Researcher: The target is a tail fiber assembly protein from Enterobacteriaceae: MDNKMLTLKNLTRYTPETYISGVIYLRDDEGNDWYESQKLFREDTWKIVYGDDGIICSCAKDVSMLYPVDMSVTEVEALPAGFDADLTWRFDGTSIVKIPQQSV

The starting nanobody, numbered sequentially along its chain, is: QVQLQESGGGLVQPGGSLRLSCAASGSISNILMMGWYRQTPGNQRELVATILSSGSTNYADSLKGRFTISRENAENTVYLQMNSLKPEDTAIYYCKYIEDISIFWRPPYWGQGTQVTVSS

Computed backbone of the complex, before any changes:
Amino acid sequence: MDNKMLTLKNLTRYTPETYISGVIYLRDDEGNDWYESQKLFREDTWKIVYGDDGIICSCAKDVSMLYPVDMSVTEVEALPAGFDADLTWRFDGTSIVKIPQQSV
Amino acid sequence: QVQLQESGGGLVQPGGSLRLSCAASGSISNILMMGWYRQTPGNQRELVATILSSGSTNYADSLKGRFTISRENAENTVYLQMNSLKPEDTAIYYCKYIEDISIFWRPPYWGQGTQVTVSS
């Protein structure tokens, strides 16, 4: 069993053959459905939502709260001290790192 | 339906300046982040600069202080002032906005791009 953190890359809209009207369906680069994939995430991890640039825009322990349209989702075991999904943090493919900010 | 439109691109001599602008059409509220990216053929888009609704900015390290991002909140417009342009700055420049529908739903929007060409 690989204990690596699960990632769904580039979740984009699609229309499955059987669907519920009014629901936005997403699939990742490998064709994995977002709703079916939610059960593969661990309950005890944080799920971060980020774009191509790695900028983290959402975070939750309950993956079902997230709506990652045109984004990627990765689970991590812990968040850095002071973390908030406030666009001042990025995922570099391995770690969550602070984005340097300059004052107005 | 939100559409982003860049303007201000073009042909410029090395050492010259350009100012790019990007405006949103359609109904968009609470824009949390605006940014500029650029892309050369055969490469992925790279970050140029971002500006948050707070006014906080971030720049790619390679720009060496030559570019300045600013935003006009009342008009949902973002600008990129590009000074001391070099041939390596030749690229298609794209604007990106992130809307804040909720803390769990922050969809991105991309412009169609504007060509910047710095000829030597």
């Amino acid at each position: 069993m690989d204990n690596k953190m699960l990632t769904l890359k580039n979740l984009t809209r699609y229309t499955p053959e059987t669907y519920i009207s009014g629901v936005i369906y997403l699939r990742d680069d490998e064709g994995n459905d977002w709703y079916e994939s939610q059960k593969l995430f661990r309950e005890d991890t944080w799920k971060i939502v980020y774009g191509d640039d790695g900028i983290i825009c959402s975070c939750a322990k309950d993956v079902s709260m997230l709506y990652p349209v045109d984004m990627s989702v990765t689970e991590v075991e812990a968040l850095p001290a002071g973390f908030d999904a406030d666009l001042t943090w990025r995922f570099d493919g391995t770690s969550i790192v602070k984005i340097p900010q300059q004052s107005v | 339906q939100v559409q982003l439109q860049e303007s201000g691109g073009g042909l410029v001599q090395p050492g010259g300046s350009l100012r790019l602008s990007c405006a949103a059409s359609g109904s968009i509220s609470n824009i949390l982040m605006m940014g500029w990216y650029r892309q050369t053929p055969g490469n992925q888009r790279e970050l140029v600069a971002t500006i948050l609704s707070s006014g906080s900015t971030n720049y790619a390290d390679s720009l060496k202080g030559r570019f300045t991002i600013s935003r006009e909140n009342a008009e949902n417009t973002v600008y990129l002032q590009m000074n001391s342009l070099k041939p390596e700055d030749t690229a298609i420049y794209y604007c990106k906005y992130i809307e804040d529908i909720s803390i769990f739903w922050r969809p991105p929007y991309w412009g169609q791009g504007t060509q910047v060409t710095v000829s030597s």

Modeller: Every structure and outcome here is computed, with nothing measured experimentally.

Researcher: How does the nanobody fare with Leu32 to Ile and Arg106 to Trp?

Modeller: It is predicted to fare far worse. Leu32 in CDR1 rests against target Leu87, while Arg106 in CDR3 hydrogen-bonds to the backbone of target Cys57 and Ala85. The variant has no reliable placement, and the two edits' effects cannot be separated in this round.

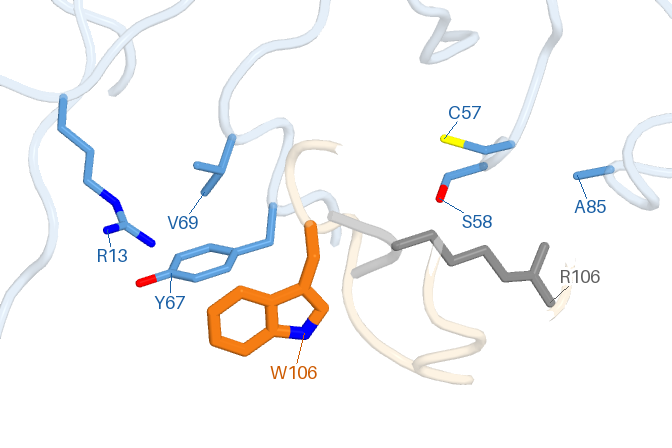
Arg106 to Trp, overlaid on the earlier pose near target Cys57 and Ala85, with the old side chain gray, the new one orange and target residues blue. These views use one predicted model apiece and draw its polar contacts as dashes; the discussion ignores those that don't recur across predictions.

Researcher: What's the likely effect of Phe104 to Ser?

Modeller: A large loss in predicted binding. This CDR3 ring lies against target Ala60, Met65 and Leu66, and its backbone hydrogen-bonds to that of target Tyr67. Small, polar serine probably leaves that hydrophobic patch uncovered, and no convincing complex emerges.

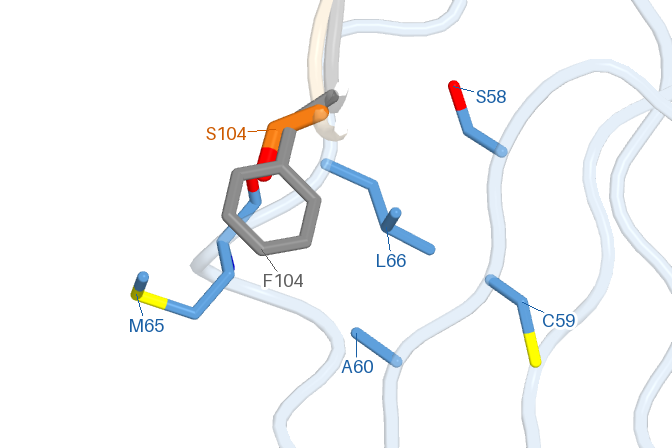
Phe104 to Ser, beside target Ala60, Met65 and Leu66.

Researcher: Is Leu52 to Lys with Asn58 to Tyr good or bad news?

Modeller: Bad news: predicted binding suffers greatly. These CDR2 residues touch target Leu87 and Ile99, respectively. A charge beside leucine or a bulky ring beside isoleucine could be responsible, but the variant's placement is too uncertain to tell.

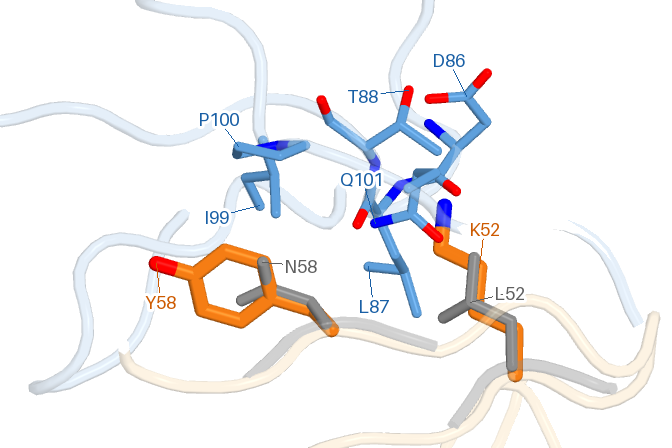
Leu52 to Lys and Asn58 to Tyr, overlaid on the earlier pose near target Leu87 and Ile99.

Researcher: Tell me whether Thr50 to Ser with Asn58 to Asp affects binding.

Modeller: It seems to: modelled binding weakens sharply, leaving no dependable pose. Thr50 in CDR2 only grazes target Ile55, and serine removes its methyl group. Aspartate adds a charge near hydrophobic target Ile99, which may be unfavorable, though neither edit is isolated.

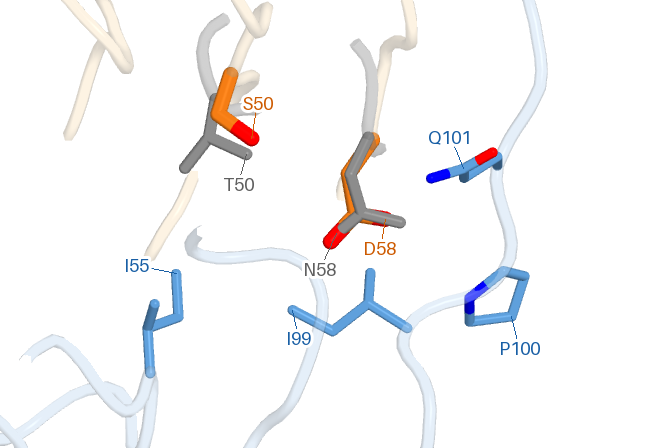
Asn58 to Asp and Thr50 to Ser, with target Ile55 and Ile99.

Researcher: How does Leu52 to Tyr with Gly55 to Ile compare with the running best?

Modeller: It fares far worse in the predictions, with no settled placement. Leu52 meets target Leu87, and Gly55 brushes target Gln102 and Val104. Both edits add bulk to CDR2, and losing glycine may also restrict how the loop turns.

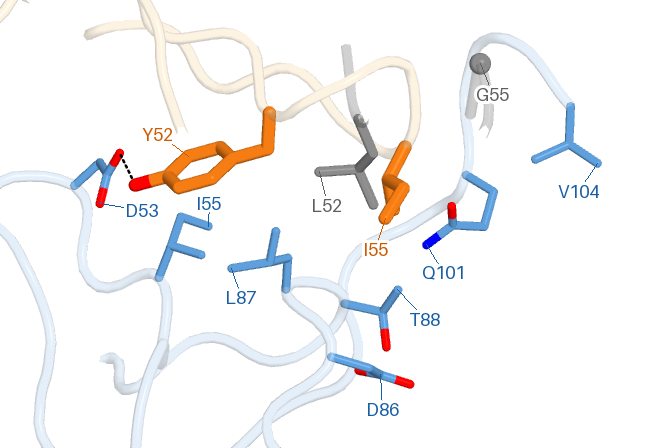
Leu52 to Tyr and Gly55 to Ile, with target Leu87, Gln101 and Val104.

Researcher: What's the likely effect of Thr57 to Ile with Trp105 to Ile?

Modeller: A steep fall in expected binding. Thr57 in CDR2 shares a backbone hydrogen bond with target Gln102, and Trp105 in CDR3 leans on target Tyr67. Without a trustworthy pose for the variant, the contacts don't reveal which edit does the harm.

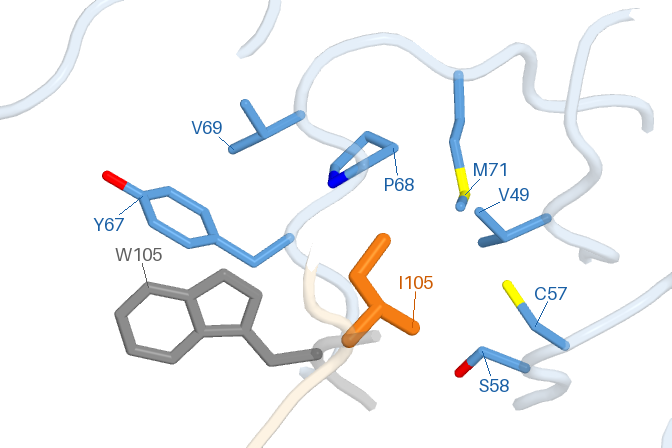
Trp105 to Ile, near target Tyr67 and Val69.

Researcher: Is Arg106 to Trp alone good or bad news?

Modeller: Bad news: predicted binding collapses even with Leu32 intact, and the pose is again uncertain. Arginine's flexible side chain offers several hydrogen-bond donors, suiting the backbone of target Cys57 and Ala85. A rigid indole probably cannot reproduce that arrangement.

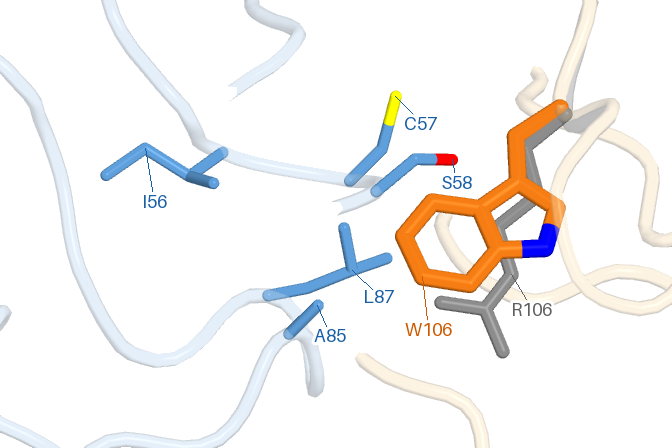
Arg106 to Trp, overlaid on the earlier pose near target Cys57, Ala85 and Leu87.

Researcher: Tell me whether Lys96 to Asn affects binding.

Modeller: It appears to: computed binding weakens greatly. Lys96, at the base of CDR3, forms a salt bridge with target Asp53. Asparagine is shorter and neutral and yields no reliable complex, suggesting that this charge pair is an anchor.

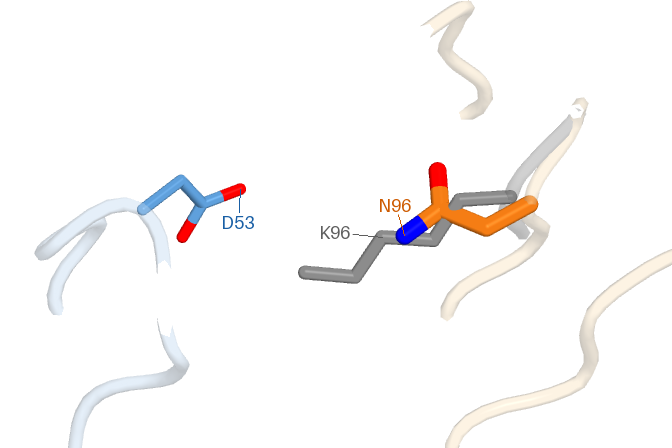
Lys96 to Asn, overlaid on the earlier pose beside target Asp53.

Researcher: How does Met33 to Arg fare?

Modeller: Far worse, by prediction. Met33 in CDR1 nestles against target Ile55 and Leu87. Burying a charge between those hydrophobic side chains is probably costly, and the variant cannot be placed with confidence.

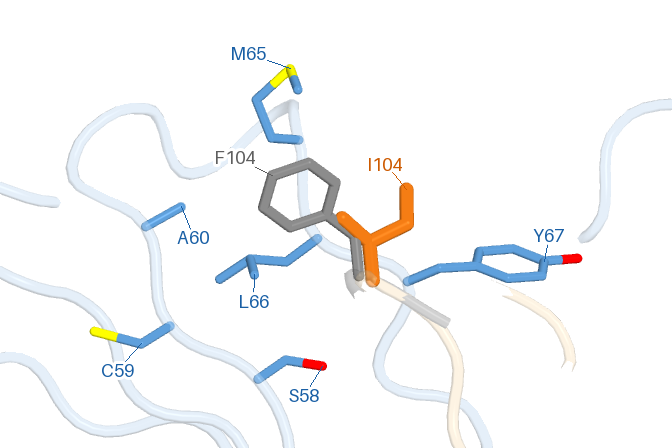
Phe104 to Ile, beside target Ala60, Met65 and Leu66.

Researcher: What's the likely effect of Met33 to Arg?

Modeller: That is the large predicted loss just described, and it comes one round after Phe104 to Ile, which is also predicted to bind far worse. Isoleucine keeps position 104 hydrophobic yet gives no dependable pose, suggesting that target Ala60, Met65 and Leu66 need the reach or flatness of a ring. The starting design remains the running best after both.

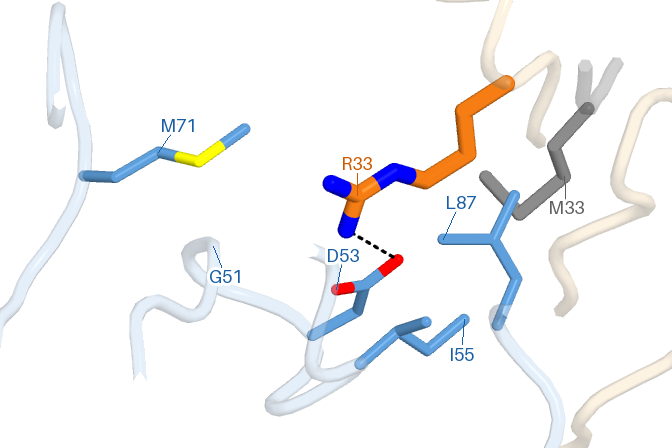
Met33 to Arg, with target Ile55 and Leu87.

Researcher: Is Phe104 to Tyr with Trp105 to Ala good or bad news?

Modeller: Good news: predicted binding rises, and both edits are carried forward. Tyr104 keeps the contacts with target Ala60, Met65 and Leu66 and the backbone bond to Tyr67. Ala105 still touches target Tyr67, so the large indole seems dispensable. Binder Ile98 also gains contact with target Cys57. Neither edit can take the credit alone.

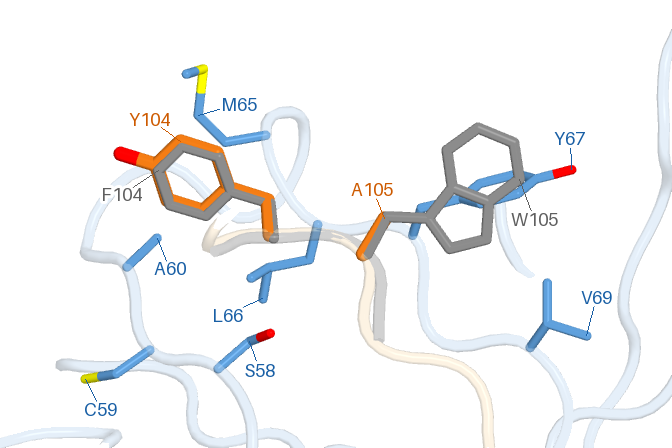
Phe104 to Tyr and Trp105 to Ala, with target Met65, Leu66 and Tyr67.

Researcher: Tell me whether Pro107 to Leu affects binding.

Modeller: It seems to: modelled binding improves, and Leu107 joins the running best. Proline at this CDR3 position hardly reaches target Val69, whereas leucine sits against it. The added hydrophobic contact plausibly explains the gain, though a freer backbone could contribute.

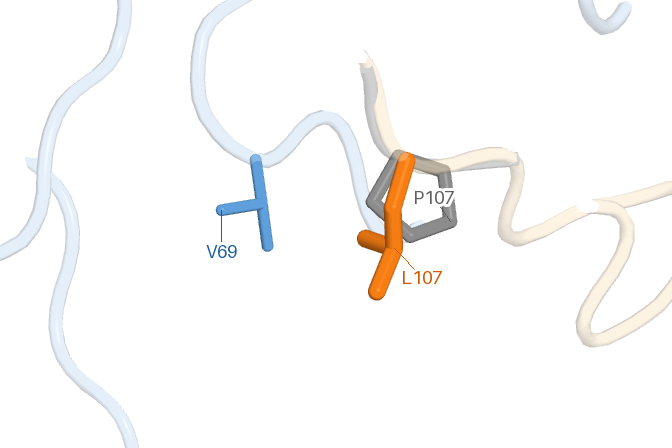
Pro107 to Leu, beside target Val69.

Researcher: How does Leu32 to Phe with Ser56 to Thr fare?

Modeller: It is predicted to fare far worse, with no clear placement. Leu32 contacts target Leu87, and Ser56 in CDR2 contacts target Gln101. Both replacements are larger, so crowding at either site is possible.

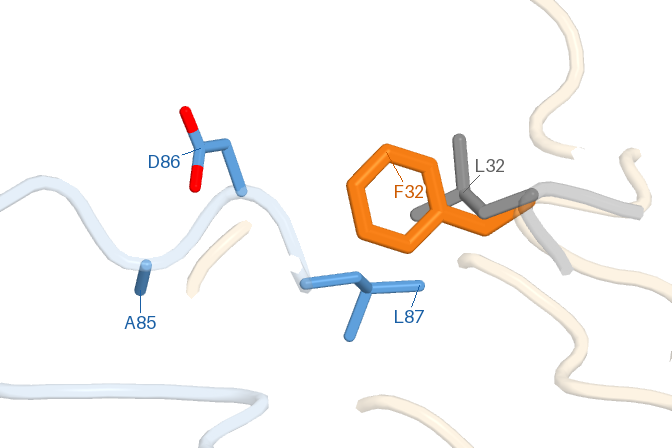
Leu32 to Phe, near target Ala85, Asp86 and Leu87.

Researcher: What's the likely effect of Thr57 to Ile with Pro108 to Phe?

Modeller: A large loss in predicted binding. Ile57 keeps the backbone bond to target Gln102 and adds contact with target Val104. In CDR3, Phe108 meets target Asp70 and Met71, as proline does. These contacts don't explain the loss.

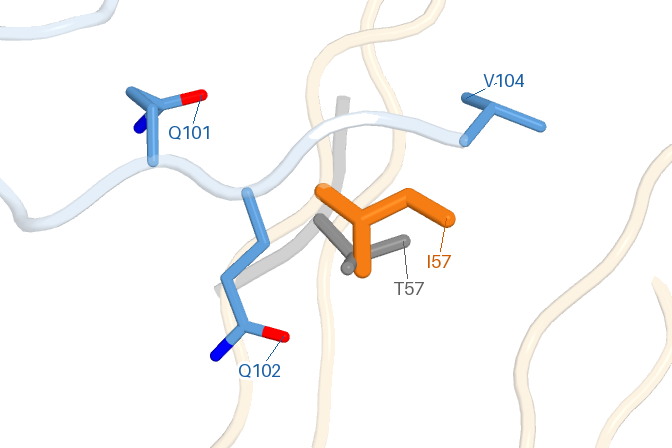
Thr57 to Ile, with target Gln101, Gln102 and Val104.

Researcher: Is Leu52 to Gln good or bad news?

Modeller: Bad news: expected binding drops steeply. In the running best, Leu52 only skims target Asp86, Leu87, Thr88 and Gln101. Glutamine presses against target Leu87 and hydrogen-bonds to its backbone and to target Gln101. The added contacts don't account for the result; perhaps they fail to repay the cost of stripping water from the amide.

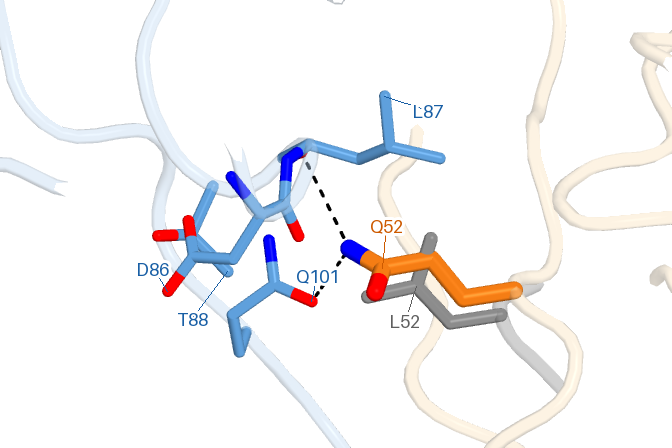
Leu52 to Gln, with target Leu87 and Gln101.

Researcher: Tell me whether Met33 to Leu with Ile98 to Tyr affects binding.

Modeller: It seems to: predicted binding improves, and both edits are kept. Leu33 preserves the contacts with target Ile55 and Leu87. Tyr98 in CDR3 retains isoleucine's contacts with target Cys57 and Leu87, reaches Ile55 and hydrogen-bonds to Asp53. A ring tipped with a hydroxyl plausibly suits this hydrophobic patch with an acidic edge, although the edits aren't separated.

Elsewhere, binder Lys96 gains a salt bridge with target Asp52, and binder Ser56 trades simple contact with target Gln101 for hydrogen bonds to it and to the Gln102 backbone.

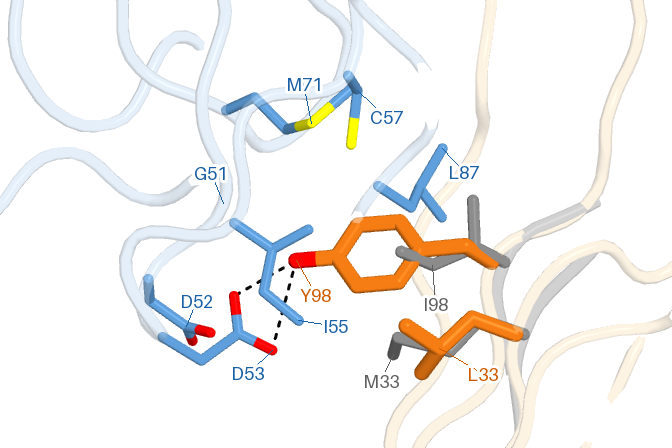
Ile98 to Tyr and Met33 to Leu, with target Asp53, Ile55, Cys57 and Leu87.

Researcher: How does Ile103 to Val with Leu107 to Asp fare?

Modeller: Far worse in the predictions, without a credible pose. Ile103 in CDR3 bonds to target Ser58 through its backbone, which valine could in principle preserve. Aspartate puts a charge where leucine meets target Val69, making it the likelier culprit, though that is an inference.

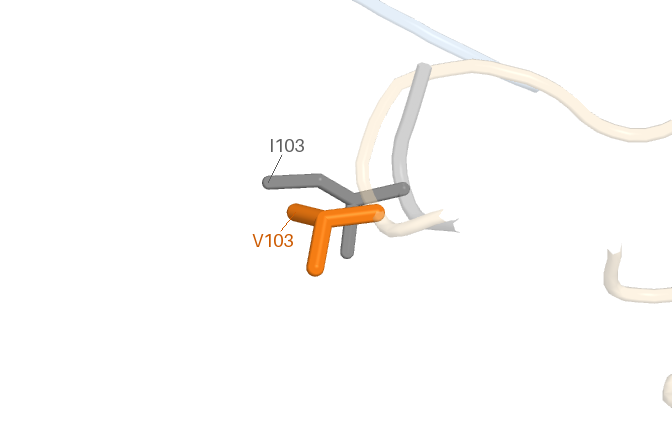
Ile103 to Val, overlaid on the earlier pose, with no target residue close enough to be drawn.

Researcher: What's the likely effect of Ile103 to Pro with Ala105 to Leu?

Modeller: No real change in predicted binding, so neither edit is kept. Pro103 maintains the backbone bond to target Ser58. Leu105 touches target Val69 as well as Tyr67, and binder Tyr98 picks up target Met71. Both edited positions seem fairly tolerant, unless opposing effects cancel.

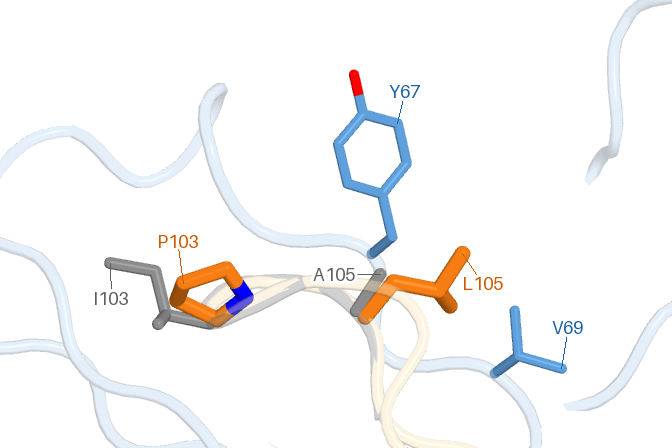
Ala105 to Leu and Ile103 to Pro, with target Tyr67 and Val69.

Researcher: Is Leu32 to Phe with Tyr104 to Trp good or bad news?

Modeller: Bad news: modelled binding suffers heavily, and no reliable placement remains. Leu32 lies against target Leu87, while Tyr104 covers target Met65 and Leu66 and pairs with the Tyr67 backbone. Either replacement may be too bulky. Phe32 appears in an earlier losing pair too, but never alone.

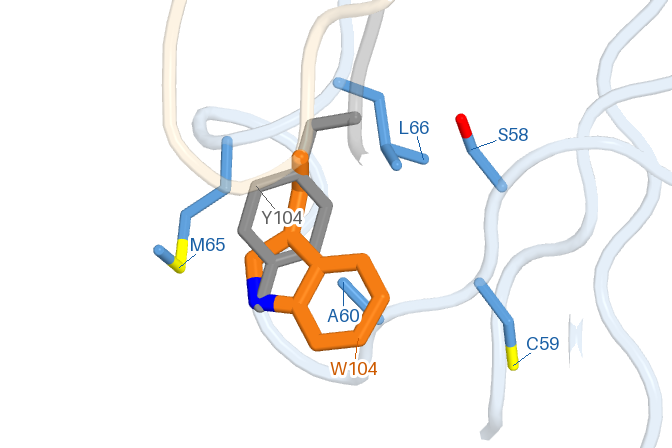
Tyr104 to Trp, near target Ala60, Met65 and Leu66.

Researcher: Which design is best overall?

Modeller: The one carrying Met33 to Leu, Ile98 to Tyr, Phe104 to Tyr, Trp105 to Ala and Pro107 to Leu. It has a confidently modelled interface and is predicted to bind far better than the start: QVQLQESGGGLVQPGGSLRLSCAASGSISNILLMGWYRQTPGNQRELVATILSSGSTNYADSLKGRFTISRENAENTVYLQMNSLKPEDTAIYYCKYYEDISIYARLPYWGQGTQVTVSS

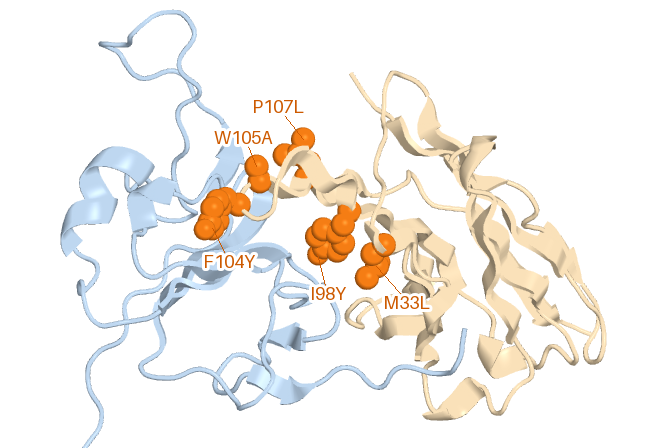
The whole final complex, with the target pale blue, the binder pale orange and side chains that differ from the start as orange spheres.

Researcher: What does this target want from a binder?

Modeller: The predictions favor an interface led by CDR3: Lys96 facing target Asp52 and Asp53, Arg106 bonding to the backbone of target Cys57 and Ala85, and Phe or Tyr at 104 over target Met65 and Leu66. They also favor Leu107 against target Val69, and the pairing of Leu33 and Tyr98 around target Ile55 and Leu87, with the tyrosine reaching Asp53. Binder position 105 can be small.

They disfavor a charged arginine at binder position 33, glutamine in place of Leu52, and giving up Lys96, Arg106 or the ring at 104. Extra bulk at 32 or in CDR2 also looks risky, though that evidence comes from paired edits.